Interviewer: How does a binder cover exposed hydrophobic side chains when they lie among lysines, arginines and scattered acids? That is the problem at this site on an alphaproteobacterial tetrapyrrole biosynthesis uroporphyrinogen III synthase domain-containing protein.

The target sequence is: MNVFVVREIKDAFETVRDLEKIGINAKPLPITKCNYKKIPNHKIKYDFILLTSVKSIMIFIRFIDLYKKIHSTIPKIFTVGIETANALKKNSFKNFFVSKGNSHNLSELVISHTKIYSKGLWLCGLHRKRVLKTKLLENKRFLKEKIVYEMAFRDISKNSQIDEKECFSNNVFIVNSSRNIQLLTETLKKLKTFENFLKKSKIFCMSPNIKEEALSLGWKNILILKKNSRKSFLKEVKMILDSN

The starting 74-residue minibinder is: MDDDDDDIDLDGDIVLDEVIIVSPKGSTLRLRAIFRNGEQMSRLIITSPGKRKRTFYFPDEDKAINLAEYLRKQ

The predicted pose of the binder on its target:
């Protein structure tokens, strides 16, 4: 049995490491990589900064160090989620707001802690939902989007961990997004044994939307994982694999 | 667009992200995305029991990832 983790480089290796700690032999399939962009211009004054991904944190740290040298005040810092908040704490940031959950909660947190006409900077990824900017603008908070990273496709078709012979193995692919199931499918289409992968392999996925995408791409065996926390996700995967 | 031209390199490499990979033989592989002079590179740091730390720089990140995948299997 082969268990493949189909994620961005860091997430793929970390998830494999965590699966191995609980006795599951897994292989990373790092199907995307993070391309970082230039550190933004620190000369423009902002009232607040939004950080919605761990991927933005080290660029933010560099930006704010330069910003502090030429501005008398520091922008209010707003984050989403525990991972982004923990990254700030590890870099000695103490004064920031943490939104629990989604971009709606983040926009409300910003509105409640900023004045009308405040100017914000969002250190964001290329692929992002625009609802956050729209909500803030409706409430007369202005948001400059500065793209500081992009999640780019990484062609793994020549990766030694998947070859033509693996189609005869009992394969499990763990997929966390509709984009990643699309990219996996396109990668495997390059193999002569593609149809055997589709028929025999199991897809473990995180949502009905991912399952629908996998079905439309020709995958036959798809299981939606019921757990959403990292610890419960790992335990659920182990339980399913141990019962088979 | 002109606002981005003023960024500067302030004390060598800027570490953007890191993943830590442990091989079966106990080597630790630290795969880092870095900026060097405004250019993204990968730095792979290998620590093996009883050996000196080895550091490799890759302008091509895919080569660093492929090496880390290979070494993880060892």
């Amino acid at each position: 049995m082969n268990v493949f983790v189909v994620r961005e480089i860091k997430d793929a290796f970390e998830t494999v490491r965590d699966l191995e700690k609980i006795g599951i032999n897994a292989k990373p399939l790092p199907i995307t990589k993070c391309n970082y962009k230039k550190i933004p211009n620190h000369k423009i004054k902002y009232d607040f900064i939004l950080l919605t991904s761990v991927k933005s944190i080290m660029i933010f740290i560099r930006f704010i160090d330069l910003y502090k040298k030429i501005h008398s005040t520091i922008p209010k810092i707003f984050t989403v989620g525990i991972e982004t908040a923990n990254a700030l704490k590890k870099n000695s940031f103490k004064n920031f707001f943490v939104s629990k959950g989604n971009s709606h909660n983040l926009s409300e947190l910003v509105i409640s802690h900023t004045k009308i006409y405040s100017k914000g900077l969002w250190l964001c990824g290329l692929h992002r939902k625009r609802v956050l900017k729209t909500k803030l603008l409706e409430n007369k908070r202005f948001l400059k989007e500065k793209i500081v990273y992009e999640m780019a496709f990484r062609d793994i078709s020549k990766n030694s961990q998947i070859d033509e012979k693996e189609c005869f193995s009992n394969n499990v692919f763990i997929v966390n997004s509709s984009r990643n199931i699309q990219l996996l499918t396109e990668t495997l289409k390059k193999l002569k044994t593609f149809e055997n992968f589709l028929k025999k392999s199991k897809i473990f996925c995180m949502s009905p939307n991912i399952k629908e995408e996998a079905l439309s791409l020709g995958w036959k065996n798809i299981l939606i994982l019921k757990k959403n926390s990292r610890k419960s996700f790992l335990k659920e995967v182990k339980m399913i694999l141990d019962s088979n | 667009m002109d606002d981005d031209d003023d960024d500067i390199d302030l004390d060598g490499d800027i570490v953007l992200d890191e993943v830590i990979i442990v091989s079966p033989k106990g080597s630790t592989l630290r795969l880092r995305a870095i900026f060097r002079n405004g250019e993204q590179m990968s730095r792979l740091i290998i620590t093996s029991p009883g050996k000196r730390k080895r550091t490799f720089y890759f302008p091509d990140e895919d080569k660093a990832i492929n090496l880390a995948e290979y070494l993880r299997k060892q």

Designer: Every structure and effect on binding here is computed, not measured. Each step mutates the reference, meaning the best design so far.

Interviewer: The binder's helix residue Ile65 rests against target Ile9 and Arg154. How is binding affected by Ile65→Val?

Designer: Positively, in the prediction, so Val65 joins the reference. It keeps both partners and adds target Phe13, while the binder's first strand gains a backbone hydrogen bond to target Arg17. The smaller side chain may let the helix settle closer.

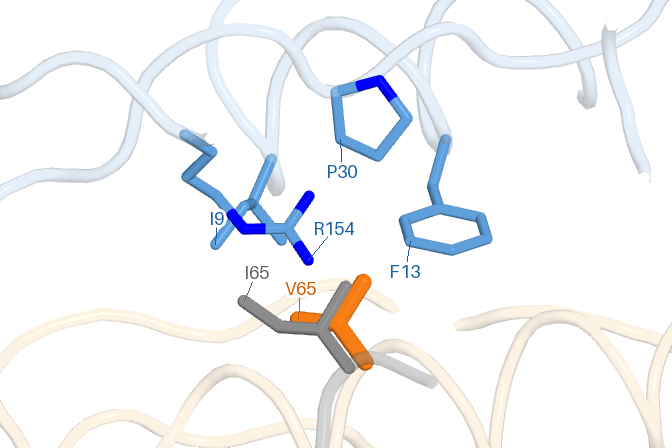
Ile65→Val beside target Ile9, Phe13 and Arg154, with the old side chain gray, the new orange and target residues blue. Each close-up shows one of several predicted models, with close polar atoms joined by dashes; a bond that most other predictions lack is treated as absent in the text.

Interviewer: Strand residues Glu18 and Ala33 graze target Lys10 and Tyr36 respectively, and helix residue Glu61 meets target Ile9. Hypothetically, would Glu18→Ser, Ala33→Thr and Glu61→Asp make binding worse or better?

Designer: Better, as modelled, and all three carry forward. Thr33 hydrogen-bonds to Lys10 and lies against Tyr36, Asp61 meets target Lys33, and Ser18 remains peripheral. Threonine's hydroxyl and methyl plausibly suit this mixed surface, though its contribution isn't isolated.

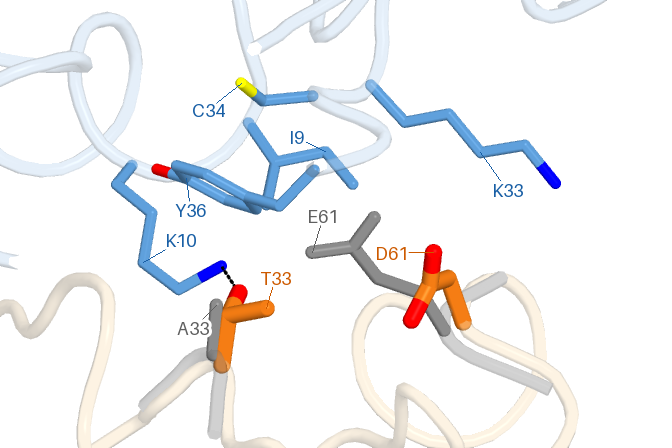
Glu61→Asp and Ala33→Thr with target Ile9, Lys10, Lys33 and Tyr36.

Interviewer: Phe35, on the second strand, contacts target Tyr36 and Lys37, while helix residue Glu69 touches target Phe13. Do Phe35→Leu and Glu69→Thr strengthen or weaken the complex?

Designer: They are predicted to weaken it, so the reference stands. Leu35 has no lasting contact and Thr69 only brushes Phe13. Both may fall short of their partners.

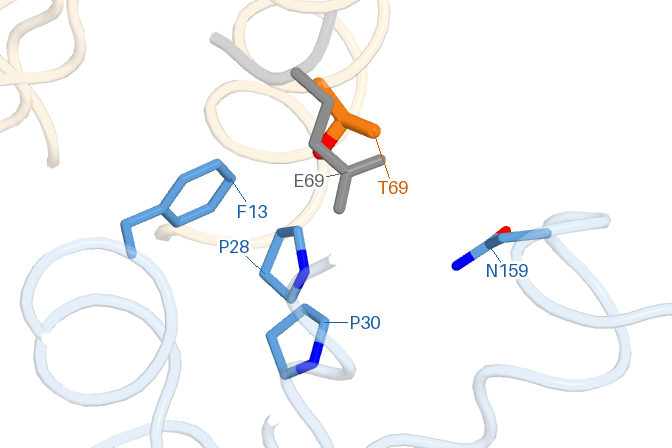
Glu69→Thr near target Phe13, Pro28 and Pro30.

Interviewer: Asp17, on the first strand, touches target Lys10, hydrogen-bonds to Tyr36 and pairs with Lys55, close to Glu8. Would Asp17→Glu be affinity-maturing together with Phe35→Gly, at the ring beside target Tyr36 and Lys37?

Designer: No, predicted affinity erodes sharply, and neither is kept. Glu17 retains those partners but also approaches target Asp11, and Gly35 loses contact. Added repulsion and a strand loosened by glycine could both contribute.

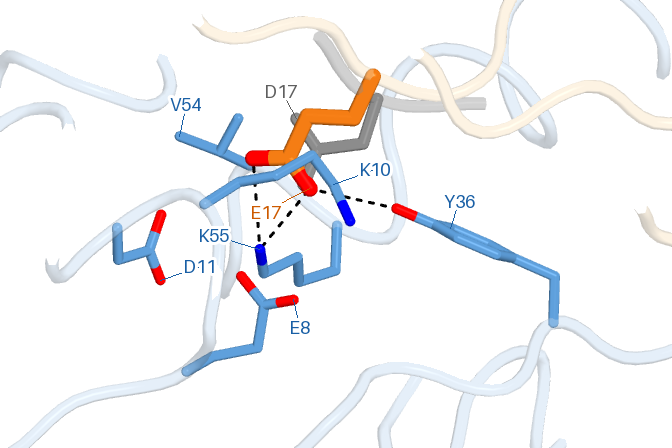
Asp17→Glu among target Glu8, Lys10, Asp11, Tyr36 and Lys55.

Interviewer: On the helix, Ala68 skims target Phe13 and Glu69 leans on it. In what direction, if any, would Ala68→Val and Glu69→Asp move binding?

Designer: Upward, by the computation, giving a new reference. Both new side chains contact Phe13, and the binder's acidic N-terminal loop picks up target Lys38, Asn41 and Lys146, although binder Phe35 leaves Tyr36. A snugger fit around Phe13 is plausible, but neither mutation can take sole credit.

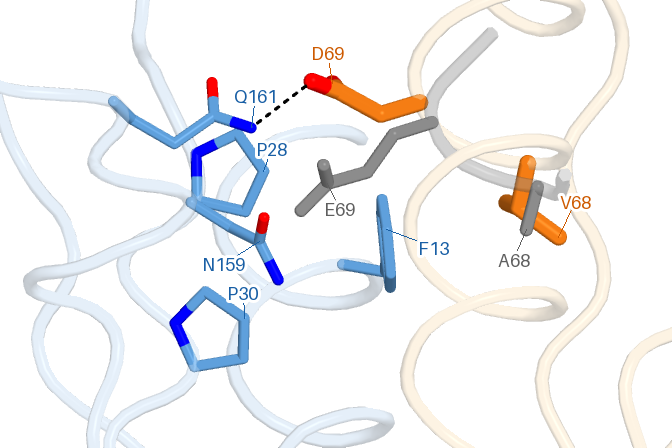
Ala68→Val and Glu69→Asp around target Phe13, Pro28 and Pro30.

Interviewer: Asp17 now pairs with target Lys55 while lying near both Glu8 and Asp11. Would Asp17→Gln be preferred over the reference?

Designer: No, neither is expected to bind better, so Asp17 stays. Gln17 hydrogen-bonds to target Glu8 and Tyr36 but forms no salt bridge. Relief from repulsion may offset the lost attraction.

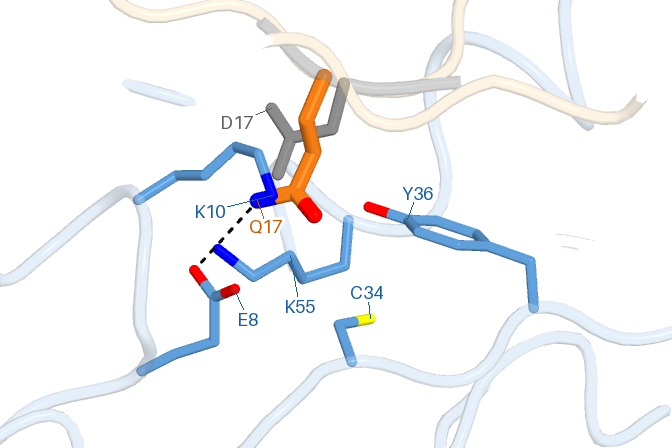
Asp17→Gln with target Glu8, Lys10, Tyr36 and Lys55.

Interviewer: Strand residue Ile20 makes the backbone hydrogen bond to target Arg17. Val65 touches target Ile9 and, like Asp69, Phe13. How is binding affected by Ile20→Pro, Val65→Ile and Asp69→Tyr?

Designer: Very negatively, in the prediction, and all are dropped. Pro20 keeps the bond, Ile65 adds target Arg154, and Tyr69 leaves Phe13 for target Pro28 and Gln161. This reverses a favorable mutation, while proline may strain the strand and tyrosine may fit poorly beside Phe13.

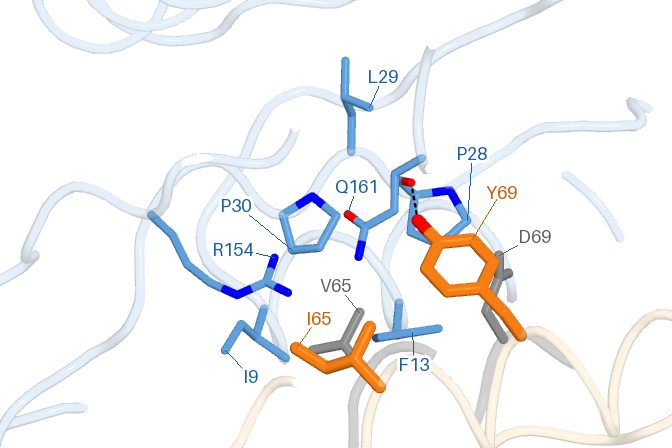
Val65→Ile and Asp69→Tyr with target Ile9, Phe13, Pro28 and Gln161.

Interviewer: In the loop, Asp6 touches target Asn41, and Ile8 meets target Ile39 through both packing and backbone pairing. Would Asp6→Glu and Ile8→Gln make binding worse or better?

Designer: Neither, as modelled, so the reference holds. Both positions lose steady contact, which suggests these loop interactions contribute little.

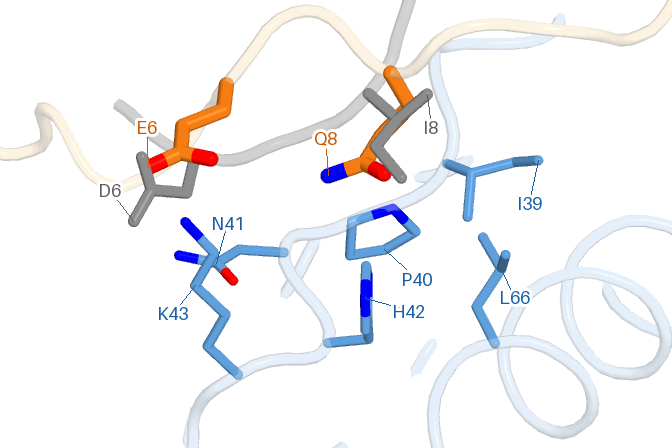
Asp6→Glu and Ile8→Gln near target Ile39 and Asn41.

Interviewer: On the first strand, Leu16 sits against target Tyr36 and Ser18 hardly reaches target Lys10. Do Leu16→Tyr and Ser18→Tyr strengthen or weaken the complex?

Designer: They weaken the modelled complex and are set aside. Tyr16 adds target Met58 and Ile59, while Tyr18 stays marginal. Some loop contacts vanish, and binder Asp61 nears target Glu8. The bulk may disturb the overall fit, but the contacts give no clear cause.

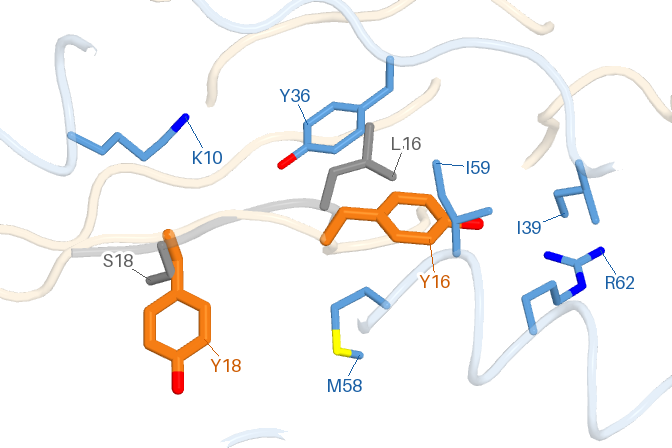
Leu16→Tyr and Ser18→Tyr with target Lys10, Tyr36, Met58 and Ile59.

Interviewer: Back at Asp6, which touches target Asn41, would Asp6→Tyr count as affinity-maturing?

Designer: No, computed affinity stays flat, and Asp6 remains. Tyr6 contacts target Lys38 and hydrogen-bonds to the backbone of target Ile147, but neighboring aspartates lose contacts. The loop seems to trade one arrangement for another.

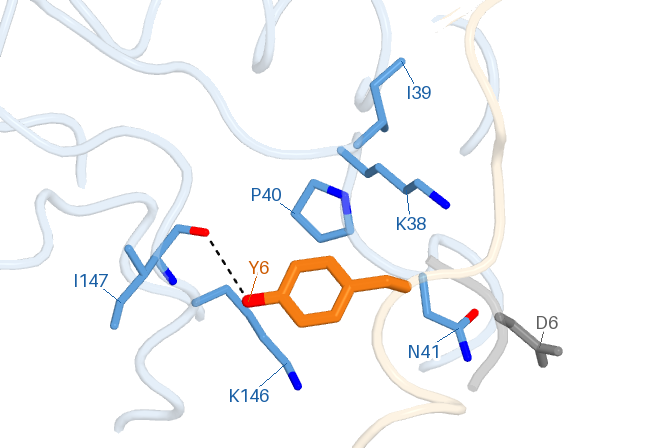
Asp6→Tyr near target Lys38, Asn41 and Ile147, with the old binder laid onto the new pose.

Interviewer: Asp6 and Ile8 meet target Asn41 and Ile39, and strand residue Arg32 grazes target Lys10. Which way, if any, would Asp6→Glu, Ile8→Met and Arg32→His move binding?

Designer: Predicted binding stays put, as does the reference. Glu6 touches Asn41, Met8 keeps the backbone pairing and reaches target Leu66, and His32 remains marginal. The interface probably changes too little to matter.

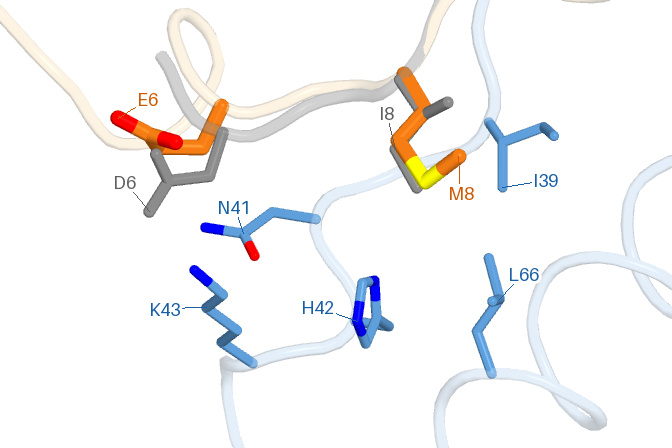
Asp6→Glu and Ile8→Met beside target Ile39, Asn41 and Leu66.

Interviewer: Loop residue Asp3 touches target Ile44 and pairs with Lys144. Helix residue Arg72 pairs with target Glu20 and joins Asp69 on Phe13. Would a variant with Asp3→Phe, Asp69→His and Arg72→Lys be preferred?

Designer: No, the reference is predicted to bind better. Phe3 only brushes target Lys146, His69 touches Phe13 and target Pro28, and Lys72 keeps the salt bridge but leaves Phe13. Lost arginine packing may matter, as may removing acids near a basic surface.

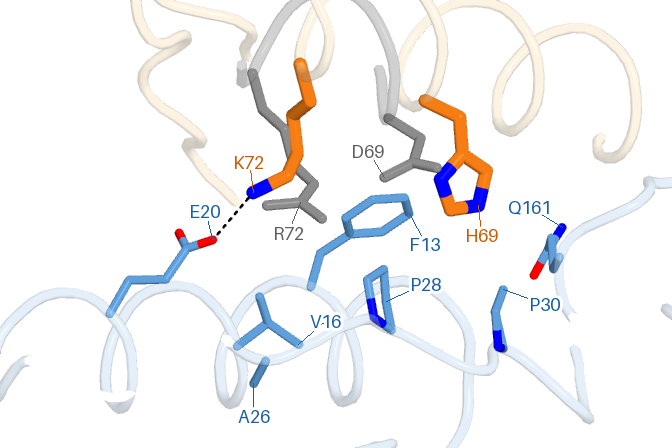
Asp69→His and Arg72→Lys with target Phe13, Glu20 and Pro28.

Interviewer: Ile14, on the first strand, lies against target Arg62. How is binding affected by Ile14→Asp?

Designer: It isn't, really, in the prediction, so Ile14 stays. Asp14 forms a salt bridge with Arg62, which perhaps only repays the lost packing and the cost of shedding water.

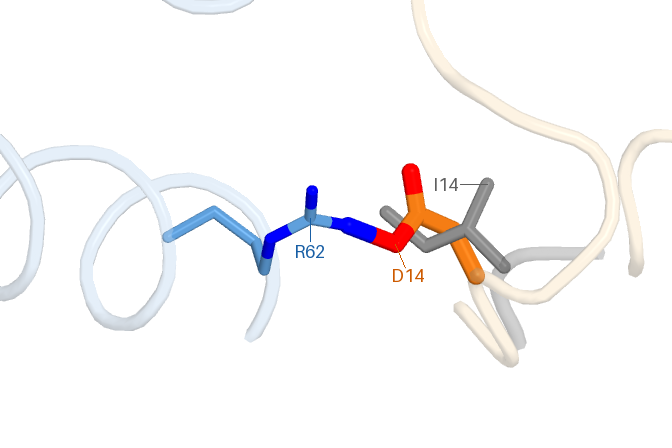
Ile14→Asp beside target Arg62.

Interviewer: Loop residue Asp7 touches target Lys38 and Pro40, bonds to Asn41's backbone and pairs with Lys146. Val68 contacts target Phe13. Would Asp7→Glu and Val68→Ser make binding worse or better?

Designer: Neither, by the computation, and they aren't adopted. Glu7 and nearby loop residues let go, while Ser68 still meets Phe13. The loop again looks dispensable, and position 68 may not require valine.

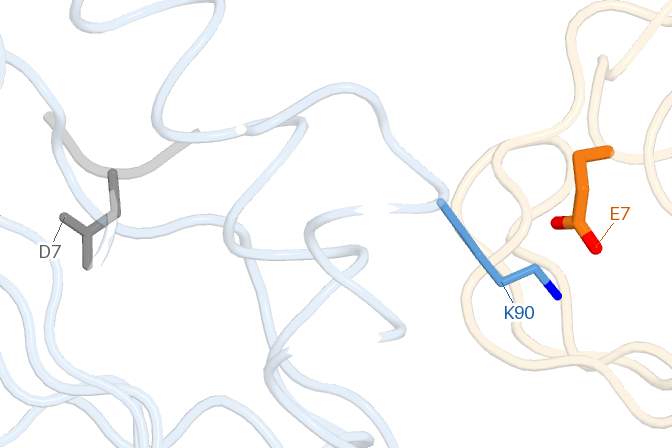
Asp7→Glu with target Lys90, the old binder overlaid on the new pose.

Interviewer: Ile14 contacts target Arg62, strand residue Val19 contacts target Lys10 and Glu14, and Arg72 spans target Phe13 and Glu20. Do Ile14→Tyr, Val19→Ile and Arg72→Glu strengthen or weaken the complex?

Designer: They weaken it greatly in the prediction and are discarded. The binder's placement is too uncertain to read contacts from. Putting an acid opposite Glu20 is a reasonable suspect, though the other mutations could contribute.

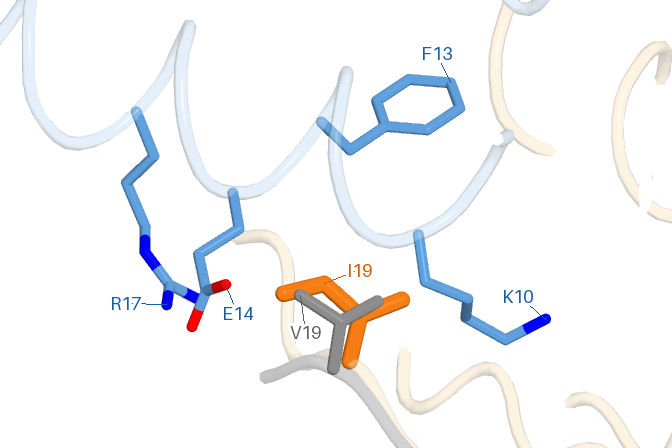
Val19→Ile among target Lys10, Phe13, Glu14 and Arg17.

Interviewer: With Asp6 at target Asn41 and Arg72 at target Phe13 and Glu20, would Asp6→Ser and Arg72→Pro mature affinity?

Designer: No, expected affinity falls steeply, so the reference stands. Neither new residue holds a contact, and the binder shifts. Since position 6 tolerates other substitutions, proline is the likelier cause: it removes the salt bridge and may distort the helix.

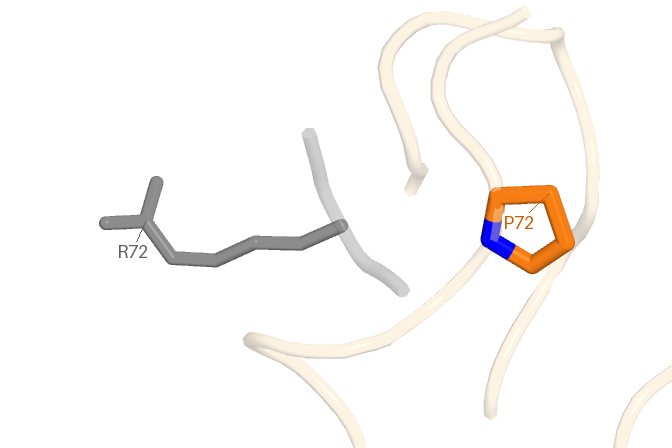
Arg72→Pro, with the old binder overlaid on the new pose and no target residue close enough to draw.

Interviewer: Which design comes out best overall?

Designer: The one carrying Glu18→Ser, Ala33→Thr, Glu61→Asp, Ile65→Val, Ala68→Val and Glu69→Asp. It is predicted to bind far better than the start, with a confidently modelled interface.

Its sequence is: MDDDDDDIDLDGDIVLDSVIIVSPKGSTLRLRTIFRNGEQMSRLIITSPGKRKRTFYFPDDDKAVNLVDYLRKQ

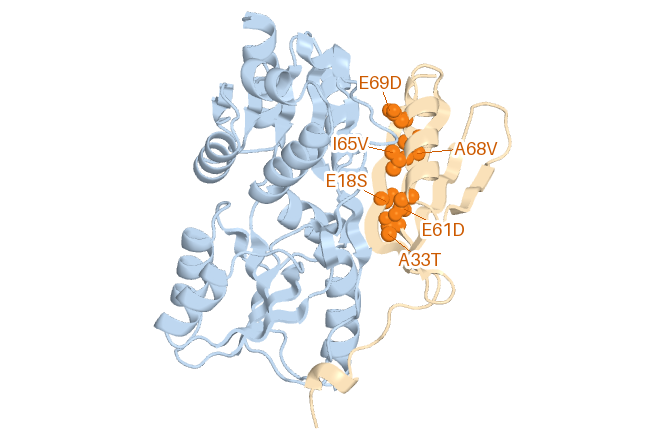
The final complex, with the target pale blue, the binder pale orange and side chains that differ from the start as orange spheres.

Interviewer: So what does this target want from a binder?

Designer: The predictions favor compact side chains around target Ile9 and Phe13: valine at binder position 65, the only gain from a lone mutation, with valine or perhaps serine at 68 and aspartate at 69. They also favor arginine at 72, reaching both Phe13 and target Glu20. Binder Asp61 and Asp62 supply acids for target Lys33 and Arg154. On the strands, the favored design meets target Lys10 and Tyr36 with short hydrogen-bonding residues, Asp17 and Thr33, and glutamine also serves at 17.

The predictions disfavor combinations that put aromatics at 69, replace Arg72, shrink Phe35, place tyrosines at 16 and 18, or bring proline or glycine into the structured segments, although all those warnings come from grouped mutations. Position 14 and loop positions 6 to 8 tolerate change, but new contacts there bring no predicted gain.